# Designing an antibody against a bacterial cyclophilin-like protein

The target is a bacterial cyclophilin TM1367-like domain-containing protein, and the binder is an antibody Fv. All structures and binding changes here are a model's predictions, not experimental observations.

Target sequence: MSVREIQIKIKNIIVDAQLNETKTAEAIWQKLPIKSTVKTWGEEIYFSIPVKEELENPVEVVKLGDLGYWPPGEAFCIFFGKTPVSTNSEIKPASAVTIVGKIKGPLDLFKNIFDGEEIIIDKK

Starting design: VH: QVQLVQSGAEVKKPGASVKVSCKASGYTFTGHYIHWVRQAPGQGLEWMGWINPNSGDTNYAQKFQGRVTMTRDTSISTAYMELSRLRSDDTAVYYCARWPFRPPLSSGYYLDYWGQGTLVTVSS VL: DIQMTQSPSSLSASVGDRVTITCRASQSIRRAVNWYQQKPGKAPKLLIYAASNLASGVPSRFSGSGSGTDFTLTISSLQPEDFATYYCQQLFGSPGTFGQGTKVEIK

Here is the predicted structure of the unmutated complex.
Amino acid sequence: MSVREIQIKIKNIIVDAQLNETKTAEAIWQKLPIKSTVKTWGEEIYFSIPVKEELENPVEVVKLGDLGYWPPGEAFCIFFGKTPVSTNSEIKPASAVTIVGKIKGPLDLFKNIFDGEEIIIDKK
Amino acid sequence: QVQLVQSGAEVKKPGASVKVSCKASGYTFTGHYIHWVRQAPGQGLEWMGWINPNSGDTNYAQKFQGRVTMTRDTSISTAYMELSRLRSDDTAVYYCARWPFRPPLSSGYYLDYWGQGTLVTVSS
Amino acid sequence: DIQMTQSPSSLSASVGDRVTITCRASQSIRRAVNWYQQKPGKAPKLLIYAASNLASGVPSRFSGSGSGTDFTLTISSLQPEDFATYYCQQLFGSPGTFGQGTKVEIK
Repeated sequence: MSVREIQIKIKNIIVDAQLNETKTAEAIWQKLPIKSTVKTWGEEIYFSIPVKEELENPVEVVKLGDLGYWPPGEAFCIFFGKTPVSTNSEIKPASAVTIVGKIKGPLDLFKNIFDGEEIIIDKK
Repeated sequence: QVQLVQSGAEVKKPGASVKVSCKASGYTFTGHYIHWVRQAPGQGLEWMGWINPNSGDTNYAQKFQGRVTMTRDTSISTAYMELSRLRSDDTAVYYCARWPFRPPLSSGYYLDYWGQGTLVTVSS
Repeated sequence: DIQMTQSPSSLSASVGDRVTITCRASQSIRRAVNWYQQKPGKAPKLLIYAASNLASGVPSRFSGSGSGTDFTLTISSLQPEDFATYYCQQLFGSPGTFGQGTKVEIK
């Protein structure tokens, strides 16, 4: 299986990322390029994508730089720090997510992104 | 119609415990976090913690860690806050408030419905 | 913990006045600020969420602005029913924290 490298573009920021081999990540890959409008939730960015999948190996705790799929919003998630429901030691999504990949670049670039900004995800 | 109805006022002696209830109606109880906030007489609002009614997970303010326990009973849609080893400076109105943490359309950064408050008086 | 510093602690104003209340966060919270109104003996009521969005049923004389660390609640023309205490709050981080409040009194 070839490595599924993607670029995430927001305003003047371009960040490399990698999708994993989950069924959900494959569904996302087949829909690229994806253009959407971001929402923020603490140090998480999420946005709707044209992918409808059920949870796959669900997790309720994520790691810095994880990419998630969140079924309630049909949303692609970027975790770059603590969310409003996180604890001192754990980064927590609003509810269970499928991990679909990880960011391959600096996470600090996401800290100045606001609701309503356009985002594009595409194959590298 | 979303409602949060709290138990009645209580008078306690120092060293005792108090358990305040918050009965939810008009929405799916397990779908939203419950926050507890208190207000001493003539003072501002002080966040105490939250509970996820679905999982039972909690997060407490450091000030109350070790004295507060937040629980719920999903069969009667009721959240509870218990504060132990009461002191006179625990005299306050205690509020429960709903956090709509599953908002596919919004960031969910606010407390939209509040209980009526429960006065707890701690006196010798 | 993210501290919210609210100013002023109290003010007196006349009906019809423009009232401005400020709130400063100890670190950037982007636009994750809520404003609440509390009248004596009542629970707080949500006015503004995400810095600038009016909650349902809130009169248009209320507005919010700001991003990053500095936020403002404005009442464009003070009405007698606006006599209350106002709180900012962040839920960007955990723990969620409130400003100390601003009491608005009718002169």

Antibody residues carry H: (heavy) or L: (light), and target residues have no prefix. Numbering is sequential along each chain.

At the start, H:Y33, H:W50 and H:W99 gather around V85 in a target loop, with H:W99 also touching W41 and P84. H:F101 rests on A94. H:D57 forms a salt bridge with K92 but lies near the like-charged E60. H:S107 and H:Y109 hydrogen-bond to the backbone around T40.

In the light chain, L:R30 bonds to the backbone of G42 and I113, L:R30 and L:R31 lie against F114, and L:F92 covers G42 and E43. Each trial is compared with the template, the best design so far.

## Trial 1

H:Y109->K + L:R31->Y is predicted to bind more weakly. The original tyrosine stacks against W41 and bonds to the backbone from T40 to G42, a combination flexible lysine would struggle to copy. The model cannot place the variant reliably, so either substitution could be responsible.

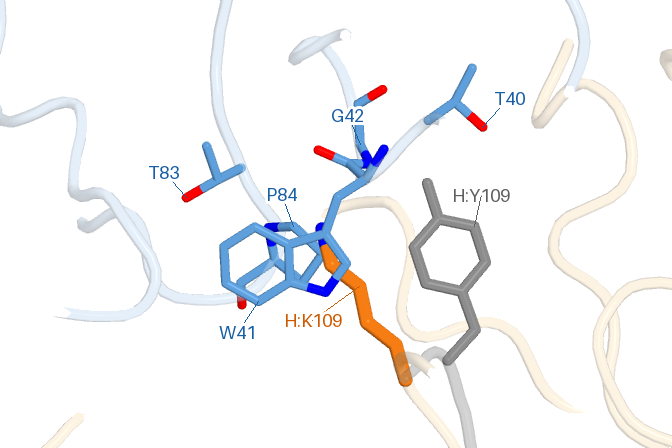
H:Y109->K laid onto the template's pose near T40, W41 and G42, with the old side chain gray, the new orange and target residues blue. The close-ups each come from a single predicted structure, whose polar contacts are dashed; the discussion ignores those that don't recur across predictions.

## Trial 2

H:D57->G + H:F101->Y + H:S107->Y + H:Y109->F is disfavored by the calculation. Glycine cannot keep the K92 salt bridge, and phenylalanine lacks the hydrogen-bonding hydroxyl of H:Y109. The new tyrosines add bulk where the template meets A94 and T40. With the pose uncertain, these costs remain inferences.

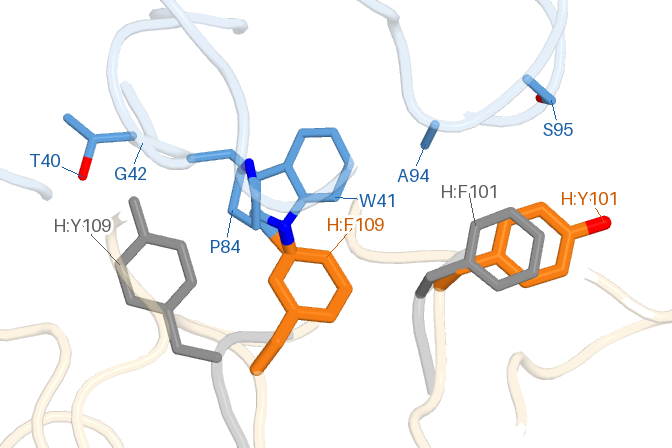
H:Y109->F and H:F101->Y with T40, W41, G42 and A94.

## Trial 3

L:R30->G + L:F92->A is expected to hurt. Both strip away large side chains, one reaching F114 and the nearby backbone, the other covering G42 and E43. Lost light-chain contact is a plausible cause, though no dependable pose confirms it.

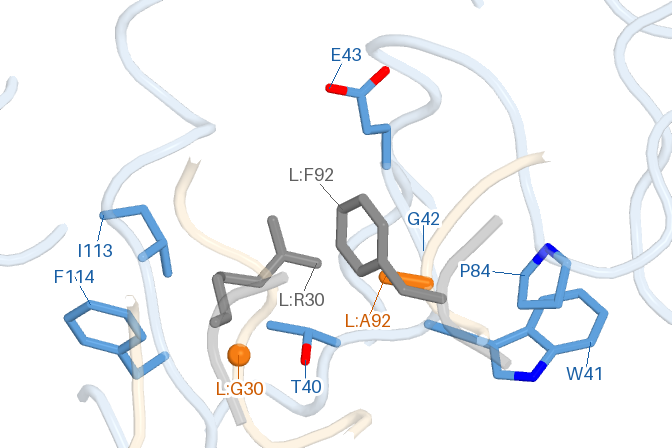
L:R30->G and L:F92->A with G42, E43, I113 and F114.

## Trial 4

H:N59->T + L:L91->K is less likely to bind, by the model. The original residues only graze S86 and P84, respectively, and the variant's placement is unclear. The contacts do not explain the loss.

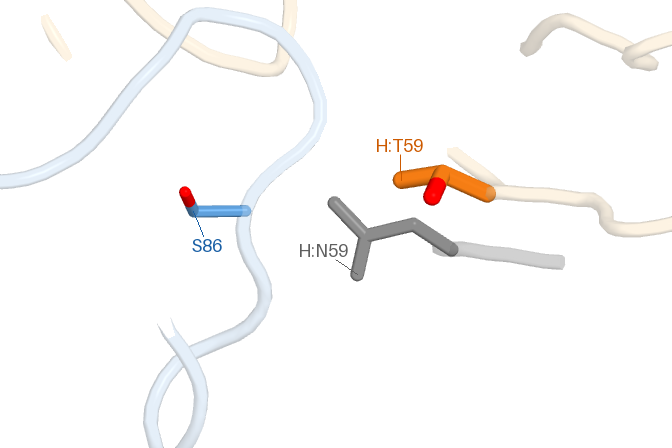
H:N59->T beside S86.

## Trial 5

H:P104->N is predicted to bind more tightly and becomes the template. Both residues merely brush K39. The gains lie elsewhere in CDR-H3: H:P103 now rests on W70 and P72, and H:S106 hydrogen-bonds to D115. Removing proline's backbone constraint may let the loop settle differently.

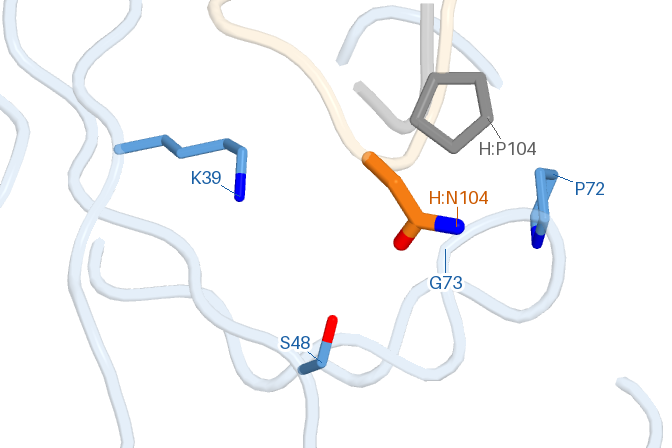
H:P104->N with K39, S48, P72 and G73.

## Trial 6

For H:D57->E + L:R31->L, the predicted effect is strongly negative. L:R31 has no stable contact in this template. Glutamate keeps the charge of H:D57 but reaches farther, which might disturb its pairing with K92. No reliable pose is available to check this.

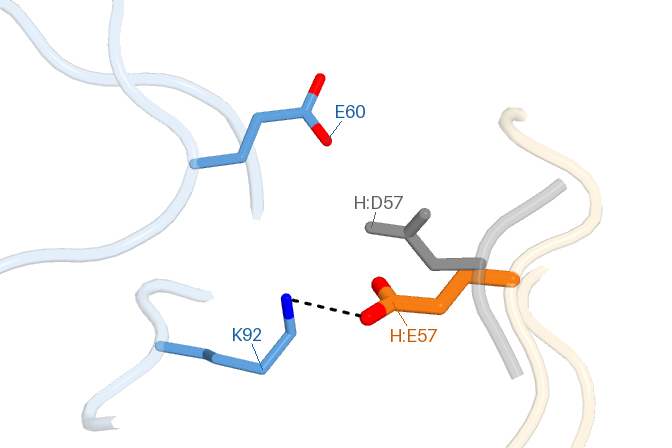
H:D57->E with E60 and K92.

## Trial 7

H:D57->H + H:S106->W + L:F92->Q + L:G93->L is much less likely to bind, by the model. Together they remove the acid facing K92, the hydroxyl bonding to D115 and the ring over G42 and E43, and enlarge a noncontacting glycine. The pose is unresolved, and no one change can be blamed.

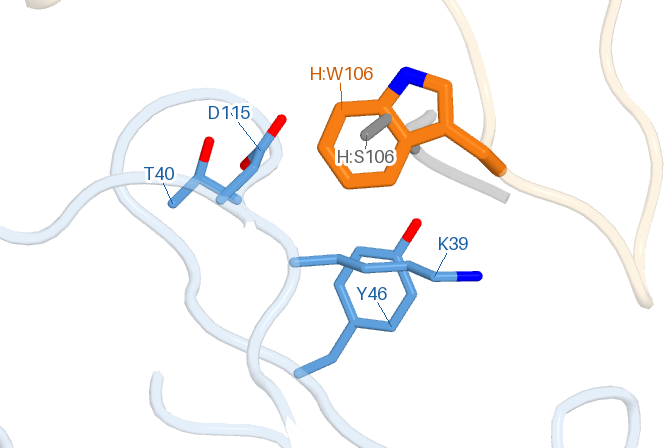
H:S106->W with K39, T40, Y46 and D115.

## Trial 8

H:N52->Q + H:S106->F is expected to hurt. Position H:52 loses its faint touch on A94. At H:106, a hydrogen bond to D115 gives way to a ring lying against it, probably a poor partner for a carboxylate. H:S107 picks up a bond to D115, evidently without making up the loss.

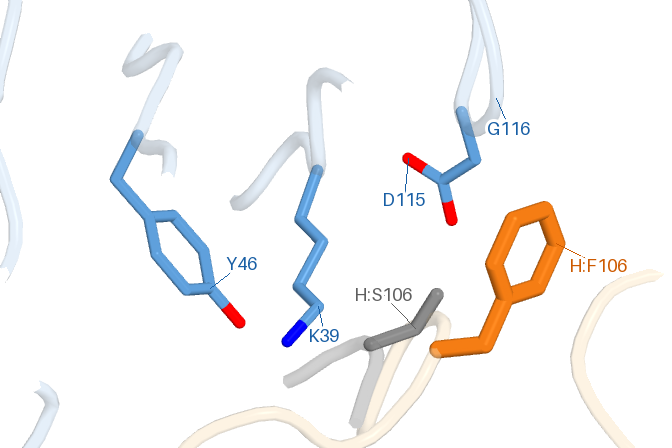
H:S106->F with K39, Y46 and D115.

## Trial 9

H:W99->A + H:N104->P + L:V33->L + L:G93->P is strongly disfavored by the calculation. Alanine cannot span W41, P84 and V85 as tryptophan does. H:N104 only skims K39, and neither light-chain position makes steady contact. The missing ring is the natural suspect, although the variant cannot be placed with confidence.

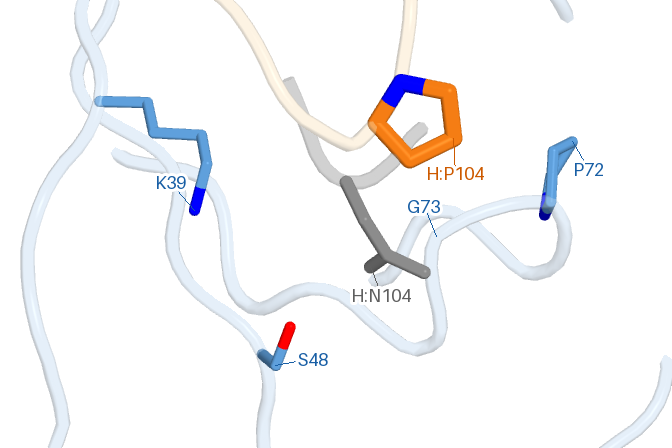
H:N104->P with K39, S48, P72 and G73.

## Trial 10

H:Y33->F + H:N59->Q + H:W99->L + L:S94->F is predicted to bind far more weakly. In the template, H:Y33 touches V85 and bonds to the A94 backbone, while H:N59 and L:S94 graze the loop around S86. The pose is uncertain, but shrinking H:W99 again accompanies a large loss.

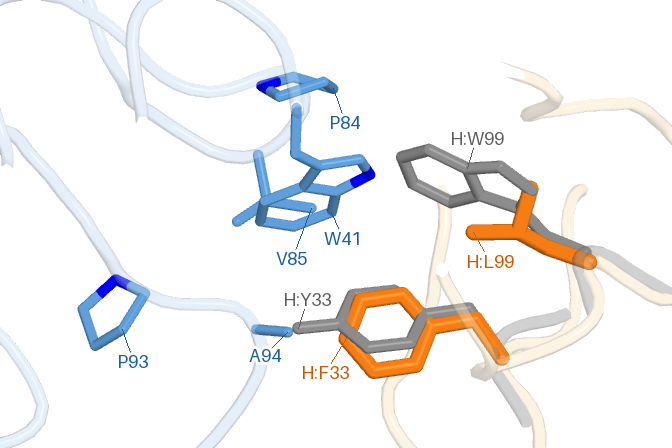
H:Y33->F and H:W99->L laid onto the template's pose near W41, P84, V85 and A94.

## Trial 11

H:N104->P + L:G93->P is favored by the calculation and becomes the template. Neither proline holds the target, but the pose shifts. H:W50 gains S86, and H:D57 settles against T87 and K92, while H:P103 and H:S106 lose the contacts gained in trial 5.

Since proline at H:104 only restores the starting residue, the net advance comes from L:P93, perhaps through stiffening CDR-L3. Both substitutions appear in trial 9, which points to H:W99->A or L:V33->L as the trouble there.

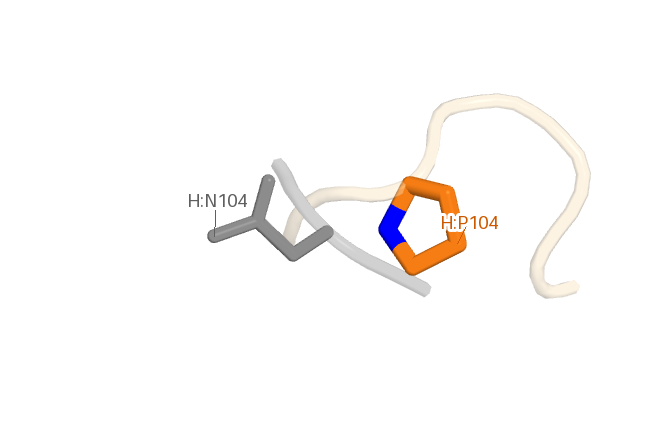
H:N104->P with the old binder laid onto the new pose and no target residue close enough to draw.

## Trial 12

H:G31->K leaves predicted binding about the same, and the template stays. Neither residue engages the target. H:L105 loses its packing against W41, W70 and A94, yet the outcome hardly moves, which the contacts do not explain.

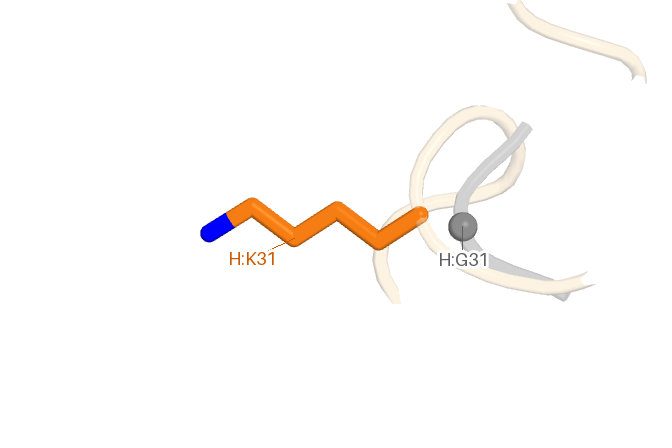
H:G31->K, with no target residue close enough to draw.

## Trial 13

H:D57->E + H:W99->F is expected to hurt greatly. Aspartate fits against T87 and K92 while forming its salt bridge, and tryptophan covers P84 and V85. Both replacements preserve chemical class but change size, so exact fit may matter. Without a trustworthy pose, their effects cannot be separated.

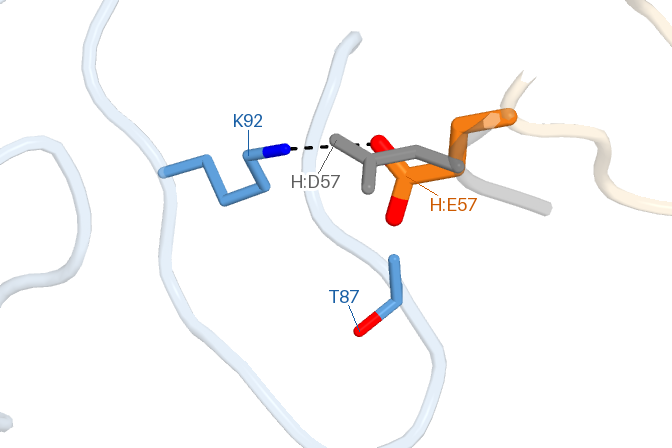
H:D57->E with T87 and K92.

## Trial 14

For H:Y33->F + H:R102->N, the predicted effect is about neutral, so neither is kept. Phenylalanine meets V85 as tyrosine does, suggesting that the ring matters more than the hydroxyl here. Position H:102 has no lasting contact before or after.

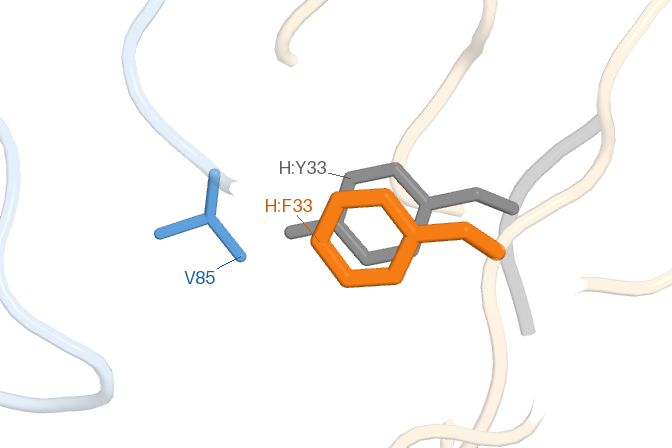
H:Y33->F beside V85.

## Trial 15

H:Y33->F + H:P104->N + L:R31->L + L:L91->M is predicted to bind much more tightly and becomes the template. Where proline had no steady contact, H:N104 nestles against W41, Y46 and W70, and its backbone hydrogen-bonds to Y46. H:P103 regains W70 and L:F92 gains E43, while H:L105 gives up W41, W70 and A94.

H:F33 keeps V85, and neither new light-chain residue engages the target. H:N104 is therefore the likeliest contributor, though it is not isolated here. Its role seems to depend on context, since in trial 5 it only brushes K39.

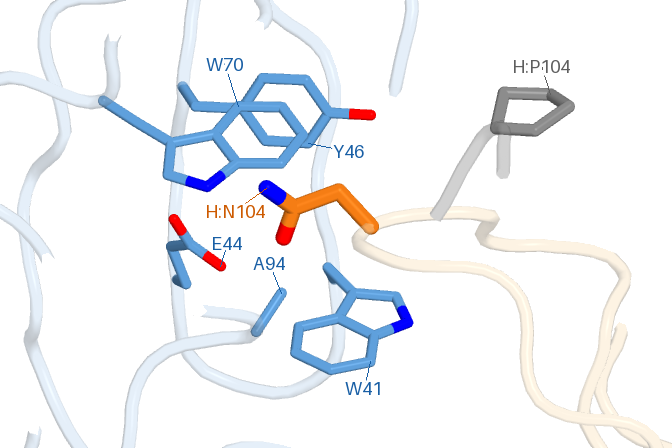
H:P104->N with W41, Y46 and W70, the old binder laid onto the new pose.

## Trial 16

L:R30->Y is strongly disfavored by the calculation. Tyrosine still lies against F114 but loses arginine's hydrogen bonds to the backbone of K111 and I113, and L:F92 loses E43. Packing alone appears insufficient: arginine's long side chain carries several hydrogen-bond donors, well suited to exposed backbone carbonyls.

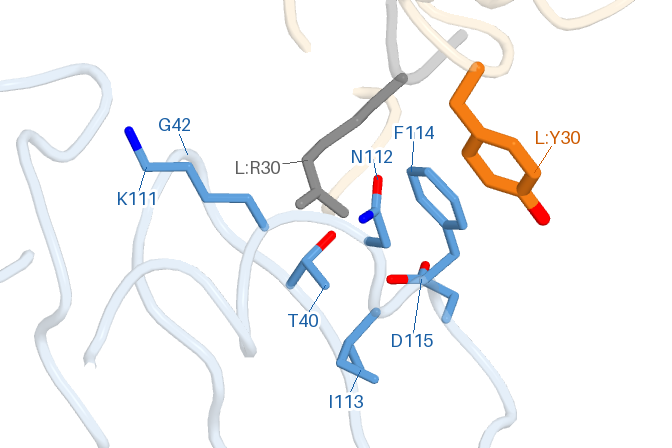
L:R30->Y with K111, I113 and F114.

## What this target wants

The best design comes from trial 15. It carries H:Y33->F + H:P104->N + L:R31->L + L:L91->M + L:G93->P and is predicted to bind far more tightly than the start, with a confidently modelled interface.

Final design: VH: QVQLVQSGAEVKKPGASVKVSCKASGYTFTGHFIHWVRQAPGQGLEWMGWINPNSGDTNYAQKFQGRVTMTRDTSISTAYMELSRLRSDDTAVYYCARWPFRPNLSSGYYLDYWGQGTLVTVSS VL: DIQMTQSPSSLSASVGDRVTITCRASQSIRLAVNWYQQKPGKAPKLLIYAASNLASGVPSRFSGSGSGTDFTLTISSLQPEDFATYYCQQMFPSPGTFGQGTKVEIK

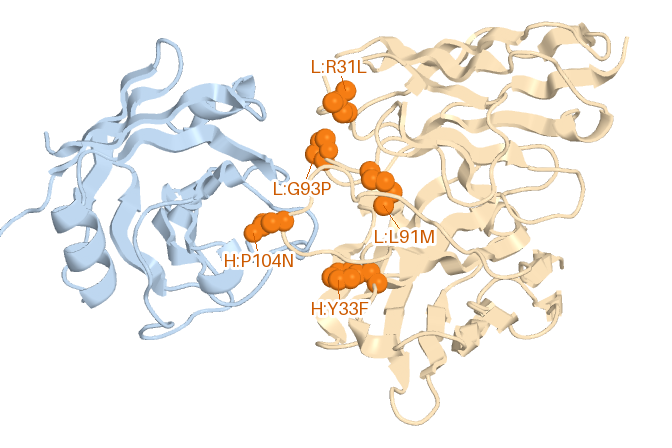
The whole final complex, with the target pale blue, the binder pale orange and side chains that differ from the start as orange spheres.

The predictions favor aromatic cover for the P84–V85 loop, supplied by H:F33, H:W50, H:W99, H:F101 and H:Y109. L:F92 extends that cover across G42, E43 and K82 to P84. Farther along the loop, H:D57 pairs with K92, H:N59 bonds to the S86 backbone, and the H:Y60 backbone bonds to N88.

The aromatic patch of W41, Y46 and W70 is best met by asparagine at H:104 beside H:P103, with proline at L:93 apparently helping indirectly. The backbone near F114 calls for arginine at L:30.

The clearest thing to avoid is trading that arginine's hydrogen bonds for ring packing. The predictions also discourage shrinking H:W99 or L:F92 and replacing H:D57 or H:Y109, although those changes appear only in combination with others.